The target is Mll8095 protein from Hyphomicrobiales.

Target sequence: MEIGTMQGTIAFLCAVSLGSAAQADALSDSRGTWMRDDGNAKVSIAPCGQQLCATNLWIGDTSKGEQVGDMLIMTLRPASQGMLAGKAYDPKRNRTYSMTLTVKKGGLTTRGCIGAGLICKSVRWTPAK

Starting binder: DEELEGGPTPKELVKGLKEAVRLPPKMPAHFQFSKADAEELKDLYKTQKAKYKEVKAAKSPKERRKLANEMYRDVEKARKQLENN

Modelled complex:
Amino acid sequence: MEIGTMQGTIAFLCAVSLGSAAQADALSDSRGTWMRDDGNAKVSIAPCGQQLCATNLWIGDTSKGEQVGDMLIMTLRPASQGMLAGKAYDPKRNRTYSMTLTVKKGGLTTRGCIGAGLICKSVRWTPAK
Amino acid sequence: DEELEGGPTPKELVKGLKEAVRLPPKMPAHFQFSKADAEELKDLYKTQKAKYKEVKAAKSPKERRKLANEMYRDVEKARKQLENN
């Protein structure tokens, strides 16, 4: 009675998950509560269906049109290590922007672009409660 | 040779700047776009439109490439300044 044949059968179960692990790093790490570098905005980034939503939790100076509850709907996918790329829809203004979201130790950078990607602004965020 | 492979052409740069100057005055929080930024964009569009006319009128491929590269450098400089404002 030889049990050695069972070793060959184990050839593999495990090849399937590699792509999922790489995608989960940036998506998972982008979630949470974030404070903008200027101290004037706190946002939540969380799944909303198959997308990510950034929702304003707190705004210090509302005089420039930033409001609590404002939402940005982001359709992003992994582009490189720690980076998501795609589009962001602002339903309040009915505008779509191109966007990247880069997660690094201790921070998050969002970069939005207009004019077919020519003119961009980058915003830095740190973890918040 | 004046058109960069995979990058914008001089015509595409001017078109993109034209669209950017139509930006609404209020932007979502992650943009931080100001009235001063809008004026810089208008000035950039004006100068790059004029330079594009020179690109189209260039008499040699070498001169056309030189003028197109100047457009590219000017836009990149302005883009970086606007992003850092």

All structures and binding outcomes here are computed predictions, not measurements.

Problem: The first step changes binder residues R22, which grazes target R95; Q32, which grazes target R36, D38 and K121; and D37, which forms a salt bridge with target K121. Is predicted binding enhanced by R22L/Q32E/D37L?

Solution: No, greatly diminished. No reliable pose emerges, so the starting binder remains the reference, the best design so far. Losing the salt bridge may contribute, but the changes cannot be separated.

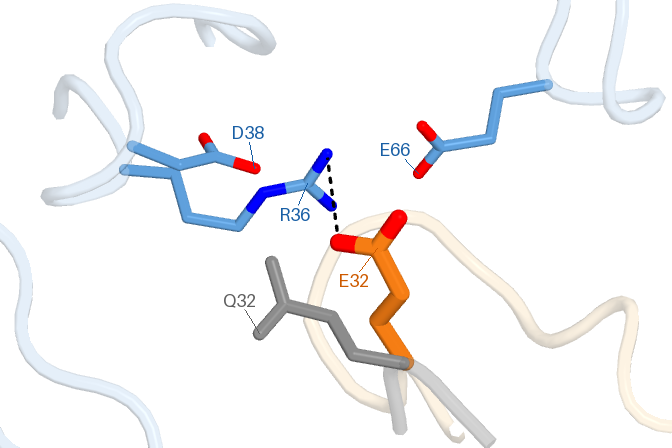
Q32E near target R36, D38 and E66, with the old side chain gray, the new one orange and target residues blue. Only one of the repeated predictions is pictured each time, with dashes for its possible hydrogen bonds; the text counts only contacts that most of the models share.

Problem: G16, in the binder's first helix, lightly brushes target G115 and L118. If we swap in G16N, is the binder expected to hold on any differently?

Solution: Yes, it is predicted to hold on better, and G16N enters the reference. N16 rests against target G115, probably supplying surface that glycine lacks.

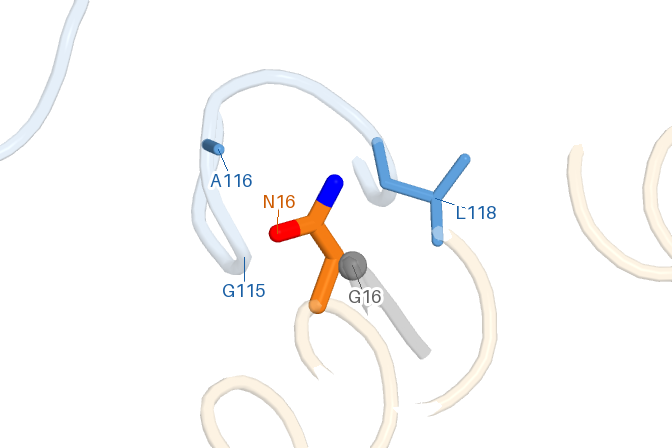
G16N beside target G115, A116 and L118.

Problem: Binder L23 lies against target I114, and V75, in the third helix, against target L118. Would L23R/V75R bind weaker than the reference, or stronger?

Solution: Much weaker, by prediction. R75 still meets target L118, but R23 makes a backbone hydrogen bond to target R95 and brings like charges together. Binder A20 and F31 also leave target I114. Repulsion and lost packing are plausible causes.

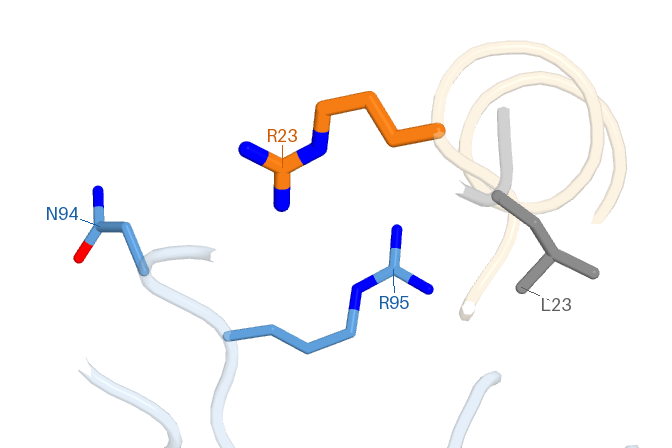
L23R near target N94 and R95, with the old binder overlaid on the new pose.

Problem: Binder P24 skims target R95, while loop residue K26 touches target K64 and G65 and makes a backbone hydrogen bond to R93. Could you check whether P24A/K26E gives the target a stronger partner?

Solution: Yes, a far stronger predicted partner, and both changes are kept. A24 grazes target I114, E26 makes backbone hydrogen bonds to target R93 and Y97, and binder L17 and A20 settle onto target I119. An acid may suit these basic surroundings, and removing proline may relax the helix end; neither is tested alone.

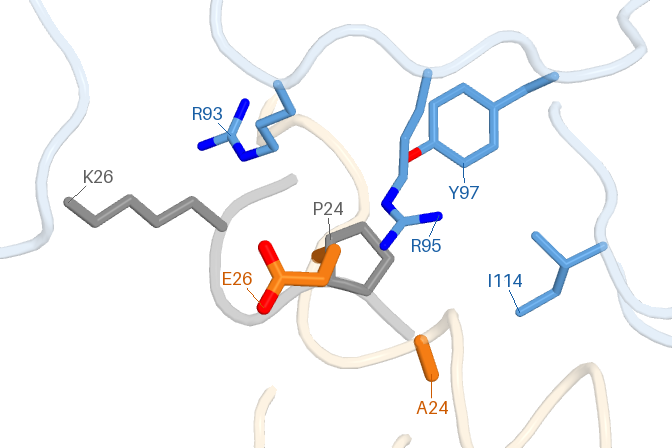
P24A/K26E near target R93, R95, Y97 and I114, with the old binder overlaid on the new pose.

Problem: Binder L17 contacts target L118 and I119, and L41, in the second helix, also contacts I119. Rate L17F/L41F: helps, hurts, or neutral?

Solution: It hurts predicted binding. Both rings keep the same partners, but backbone hydrogen bonds from binder E26 to target Y97 and binder L82 to target K121 disappear. The extra bulk may shift the binder.

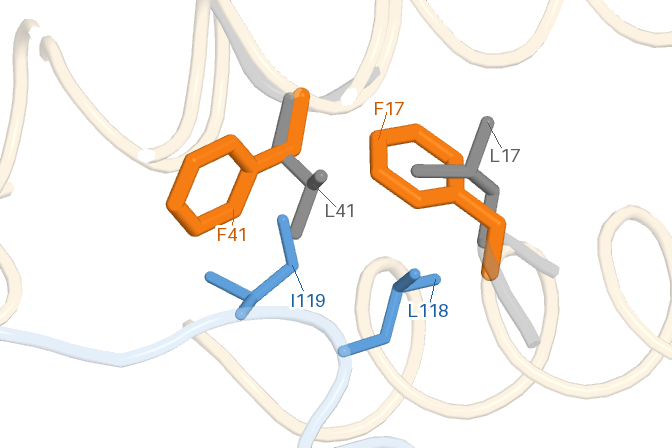
L17F/L41F beside target L118 and I119.

Problem: Binder N16 touches target G115 and L118, H30 hydrogen-bonds to target N56 and touches L72, and D37 pairs with target K121. Comment on whether N16Y/H30E/D37Y favours or disfavours binding.

Solution: It disfavours binding in the model. Y16 adds target A116, E30 reaches target T110, and Y37 lies against target I119 and K121 while hydrogen-bonding to the C120 backbone. These gains perhaps fail to repay the lost salt bridge and loop contacts.

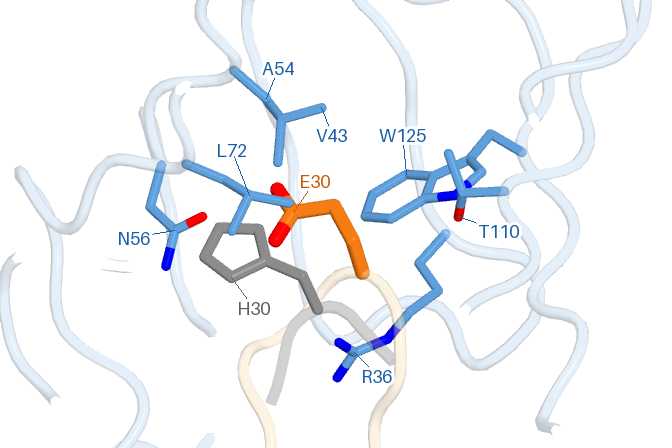
H30E among target R36, V43, A54, N56, L72, T110 and W125.

Problem: Binder L23 now sits against target R95 and I114. Is predicted binding enhanced by L23D?

Solution: No, essentially unaltered, so L23 stays. D23 forms a salt bridge with target R95 and still touches I114. The charge pairing may just offset the cost of taking an acid out of water.

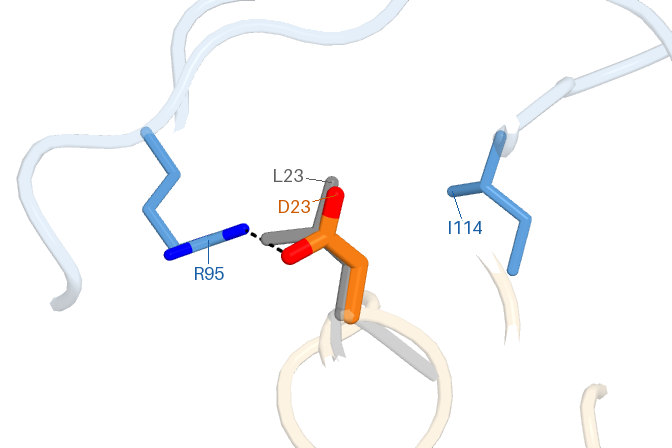
L23D beside target R95 and I114.

Problem: Binder H30 contacts target N56 and L72, and F31 nestles among target L72, A88, Y97, M99, R111 and G112. If we swap in H30Q/F31Y, does the predicted hold change?

Solution: Yes, it loses hold. Q30 drops the hydrogen bond to target N56, and Y31 shifts toward target T110 and K121, away from L72, A88, Y97 and M99. The loop seemingly fits less well.

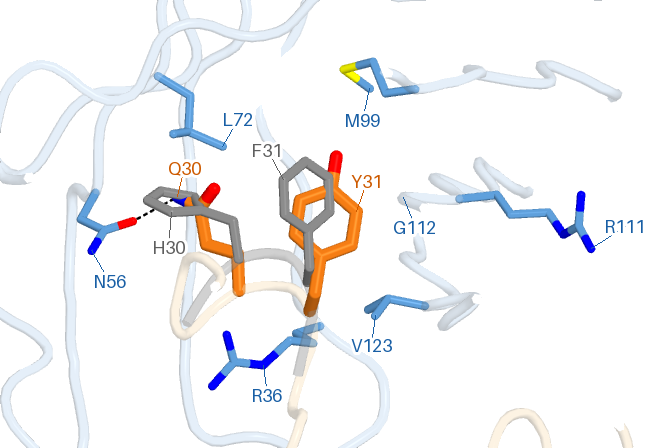
H30Q/F31Y among target R36, N56, L72, M99, R111, G112 and V123.

Problem: Binder E19 only brushes target G115 and A116, while L41 leans on target I119. Would E19D/L41Y bind weaker than the reference, or stronger?

Solution: Weaker, the prediction says. D19 has no stable contact, Y41 stays on target I119, and binder L82 loses target K121. Both variants with a ring at 41 break this backbone bond, which suggests crowding, though each carries another change.

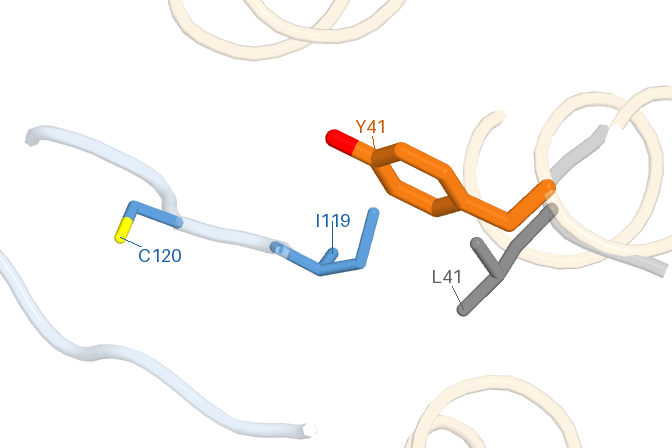
L41Y beside target I119 and C120.

Problem: Binder A20 faces target I114 and I119, and L23 touches target R95 and I114. Could you check whether A20L/L23E makes a stronger partner?

Solution: No, a weaker one is predicted. L20 adds target G115 and L118, and E23 hydrogen-bonds to the G115 backbone, but binder L13 and N16 lose their packing. The larger residue at 20 may prop the helix away.

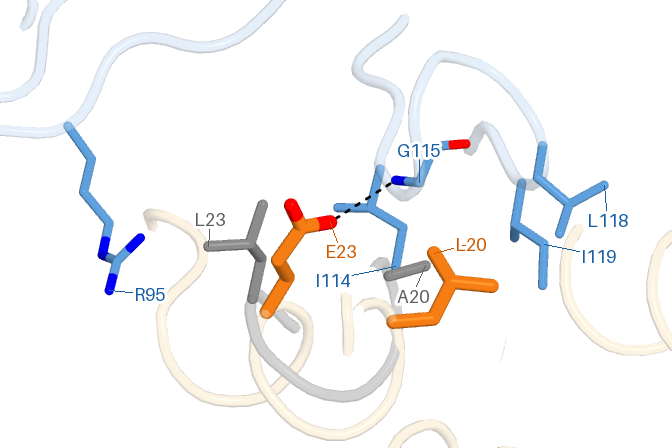
A20L/L23E near target R95, I114, G115, L118 and I119.

Problem: Binder A20 meets target I114 and I119, F31 fills the site around target Y97 and M99, and terminal N85 makes a backbone hydrogen bond to target K121. Rate A20Y/F31S/N85D: helps, hurts, or neutral?

Solution: It hurts badly in the prediction, leaving no dependable pose. Crowding at 20 and removing the ring at 31 could each be responsible.

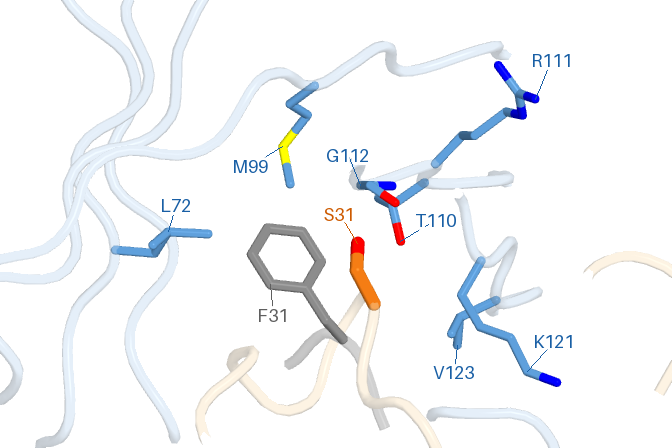
F31S among target L72, M99, T110, R111, G112, K121 and V123.

Problem: The methyl group of binder A20 rests on target I114 and I119. Comment on whether A20G favours or disfavours binding.

Solution: It is predicted to do neither, and A20 stays. G20 only skims target I114 and G115, so being small may matter more here than the methyl's contacts.

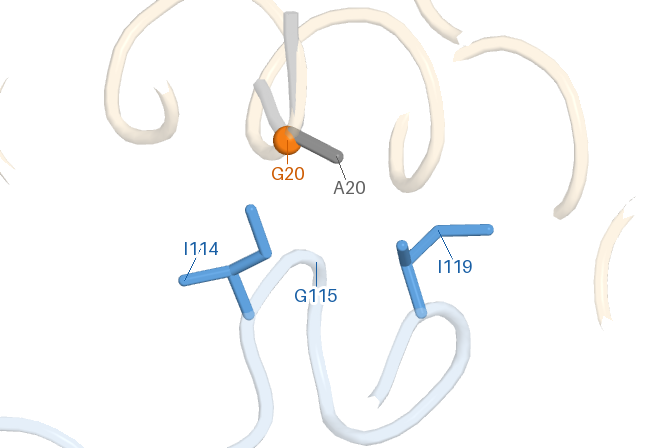
A20G beside target I114, G115 and I119.

Problem: In the binder's loop, H30 contacts target N56 and L72, F31 occupies the site around target Y97 and M99, and Q32 touches target R36 and V123. Is predicted binding enhanced by H30E/F31Y/Q32E?

Solution: Yes, enhanced, and all three join the reference. E30 lies against target R36, despite the like charge of nearby target E66. Y31 hydrogen-bonds to target T110 and packs among M99, R111, G112, K121 and V123. E32 forms a salt bridge with target K64. Each change has appeared in a losing variant, so context evidently matters.

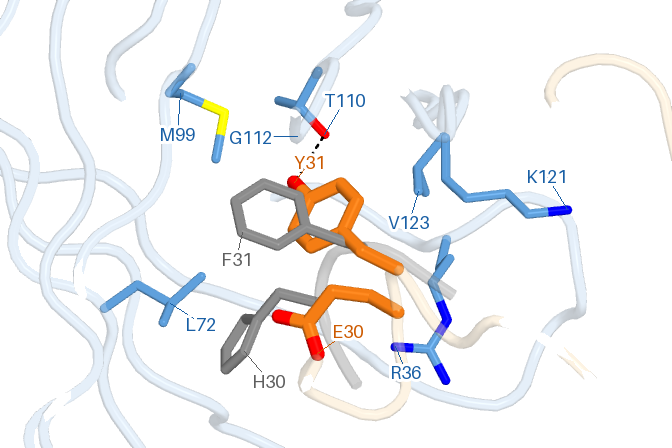
H30E/F31Y among target R36, L72, M99, T110, G112, K121 and V123.

Problem: In the third helix, binder L82 makes a backbone hydrogen bond to target K121. Binder E83 pairs with target R111, hydrogen-bonds to S122 and touches C120 and K121. If we swap in L82G/E83R, does the predicted hold change?

Solution: Yes, it loses hold severely. Neither new residue keeps a lasting contact, and binder R79 loses its bond to the target G117 backbone. Arginine is probably repelled by target R111, and glycine may loosen the helix.

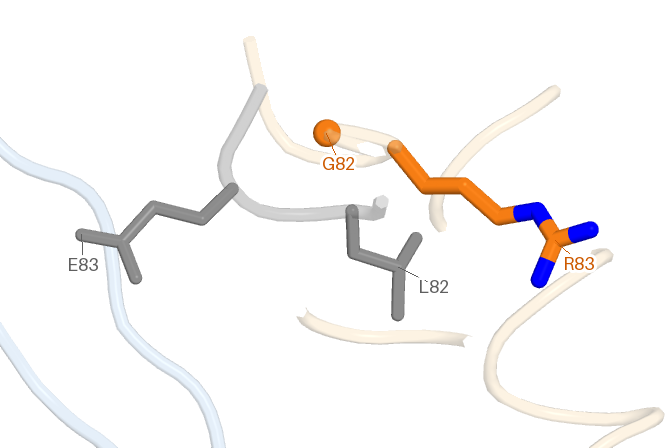
L82G/E83R, with the old binder overlaid on the new pose.

Problem: Binder E30 touches target R36 and sits near acidic target E66. Would E30Q bind weaker than the reference, or stronger?

Solution: Probably neither; the predictions are roughly equal, and E30 stays. Q30 still touches target R36, so charge seems unimportant here. This design differs from the weaker H30Q/F31Y variant only by Q32E, which points to E32 as valuable alongside Y31.

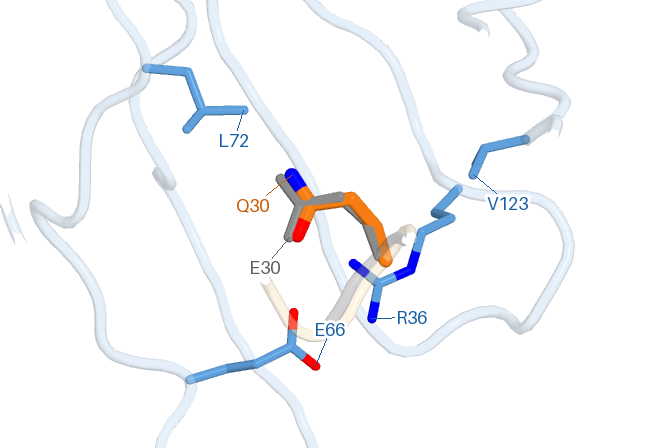
E30Q near target R36, E66, L72 and V123.

Problem: Binder E3 has no lasting target contact, L13 touches target L118, and F33 lies against target I114, I119 and K121. Could you check whether E3D/L13Q/F33A makes a stronger partner?

Solution: No, a far weaker one is predicted. None of the new residues holds a contact, and binder L17 and A20 lose target I119. Stripping hydrophobic cover from this patch is the likely cause.

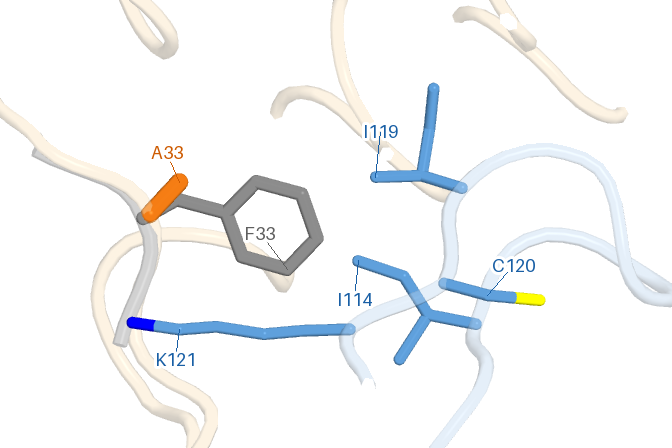
F33A beside target I114, I119, C120 and K121.

Problem: Binder L4 makes no stable target contact, E30 touches target R36, and N85 grazes target K121. Rate L4G/E30P/N85D: helps, hurts, or neutral?

Solution: Neutral by prediction, so the reference stands. G4 remains uninvolved, D85 still grazes target K121, and P30 touches target R36 and V123. These positions appear tolerant.

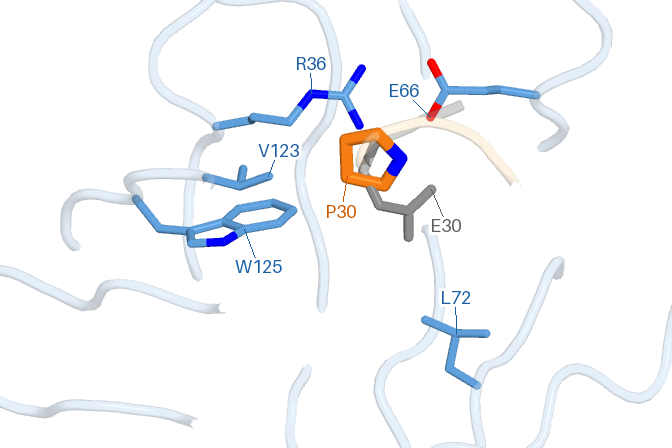
E30P near target R36, E66, L72, V123 and W125.

The best design carries G16N/P24A/K26E/H30E/F31Y/Q32E and is predicted to bind far better than the starting binder.

Final sequence: DEELEGGPTPKELVKNLKEAVRLAPEMPAEYEFSKADAEELKDLYKTQKAKYKEVKAAKSPKERRKLANEMYRDVEKARKQLENN

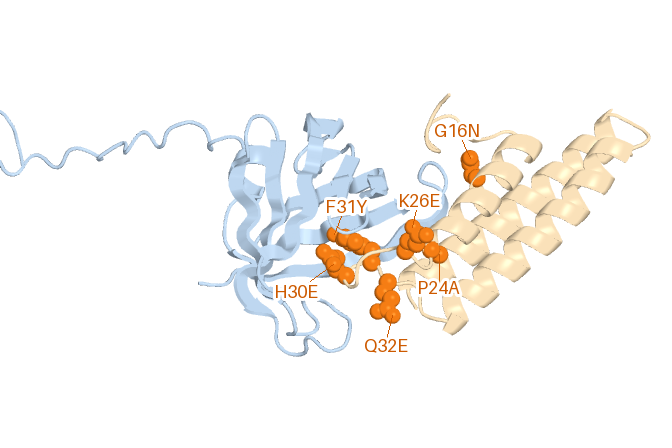
The final complex, with the target pale blue, the binder pale orange and changed side chains as orange spheres.

The predictions favor hydrophobic cover for target I114, L118 and I119, supplied by binder L13, L17, F33 and L41, with a small residue at 20 and asparagine over glycine at 16. They favor an aromatic ring at binder position 31, with tyrosine succeeding alongside E32, and A24 together with E26. Around this core, they favor acids facing the target's basic residues: binder E26 with R95, E32 with K64, D37 with K121 and E83 with R111. Position 30 accepts glutamate, glutamine or proline in the final loop, and 23 accepts leucine or aspartate.

On the evidence of combined changes, the predictions argue against arginine at 23 or 83, bulk at 20, rings at 17 or 41, replacing D37, and removing the rings at 31 or 33.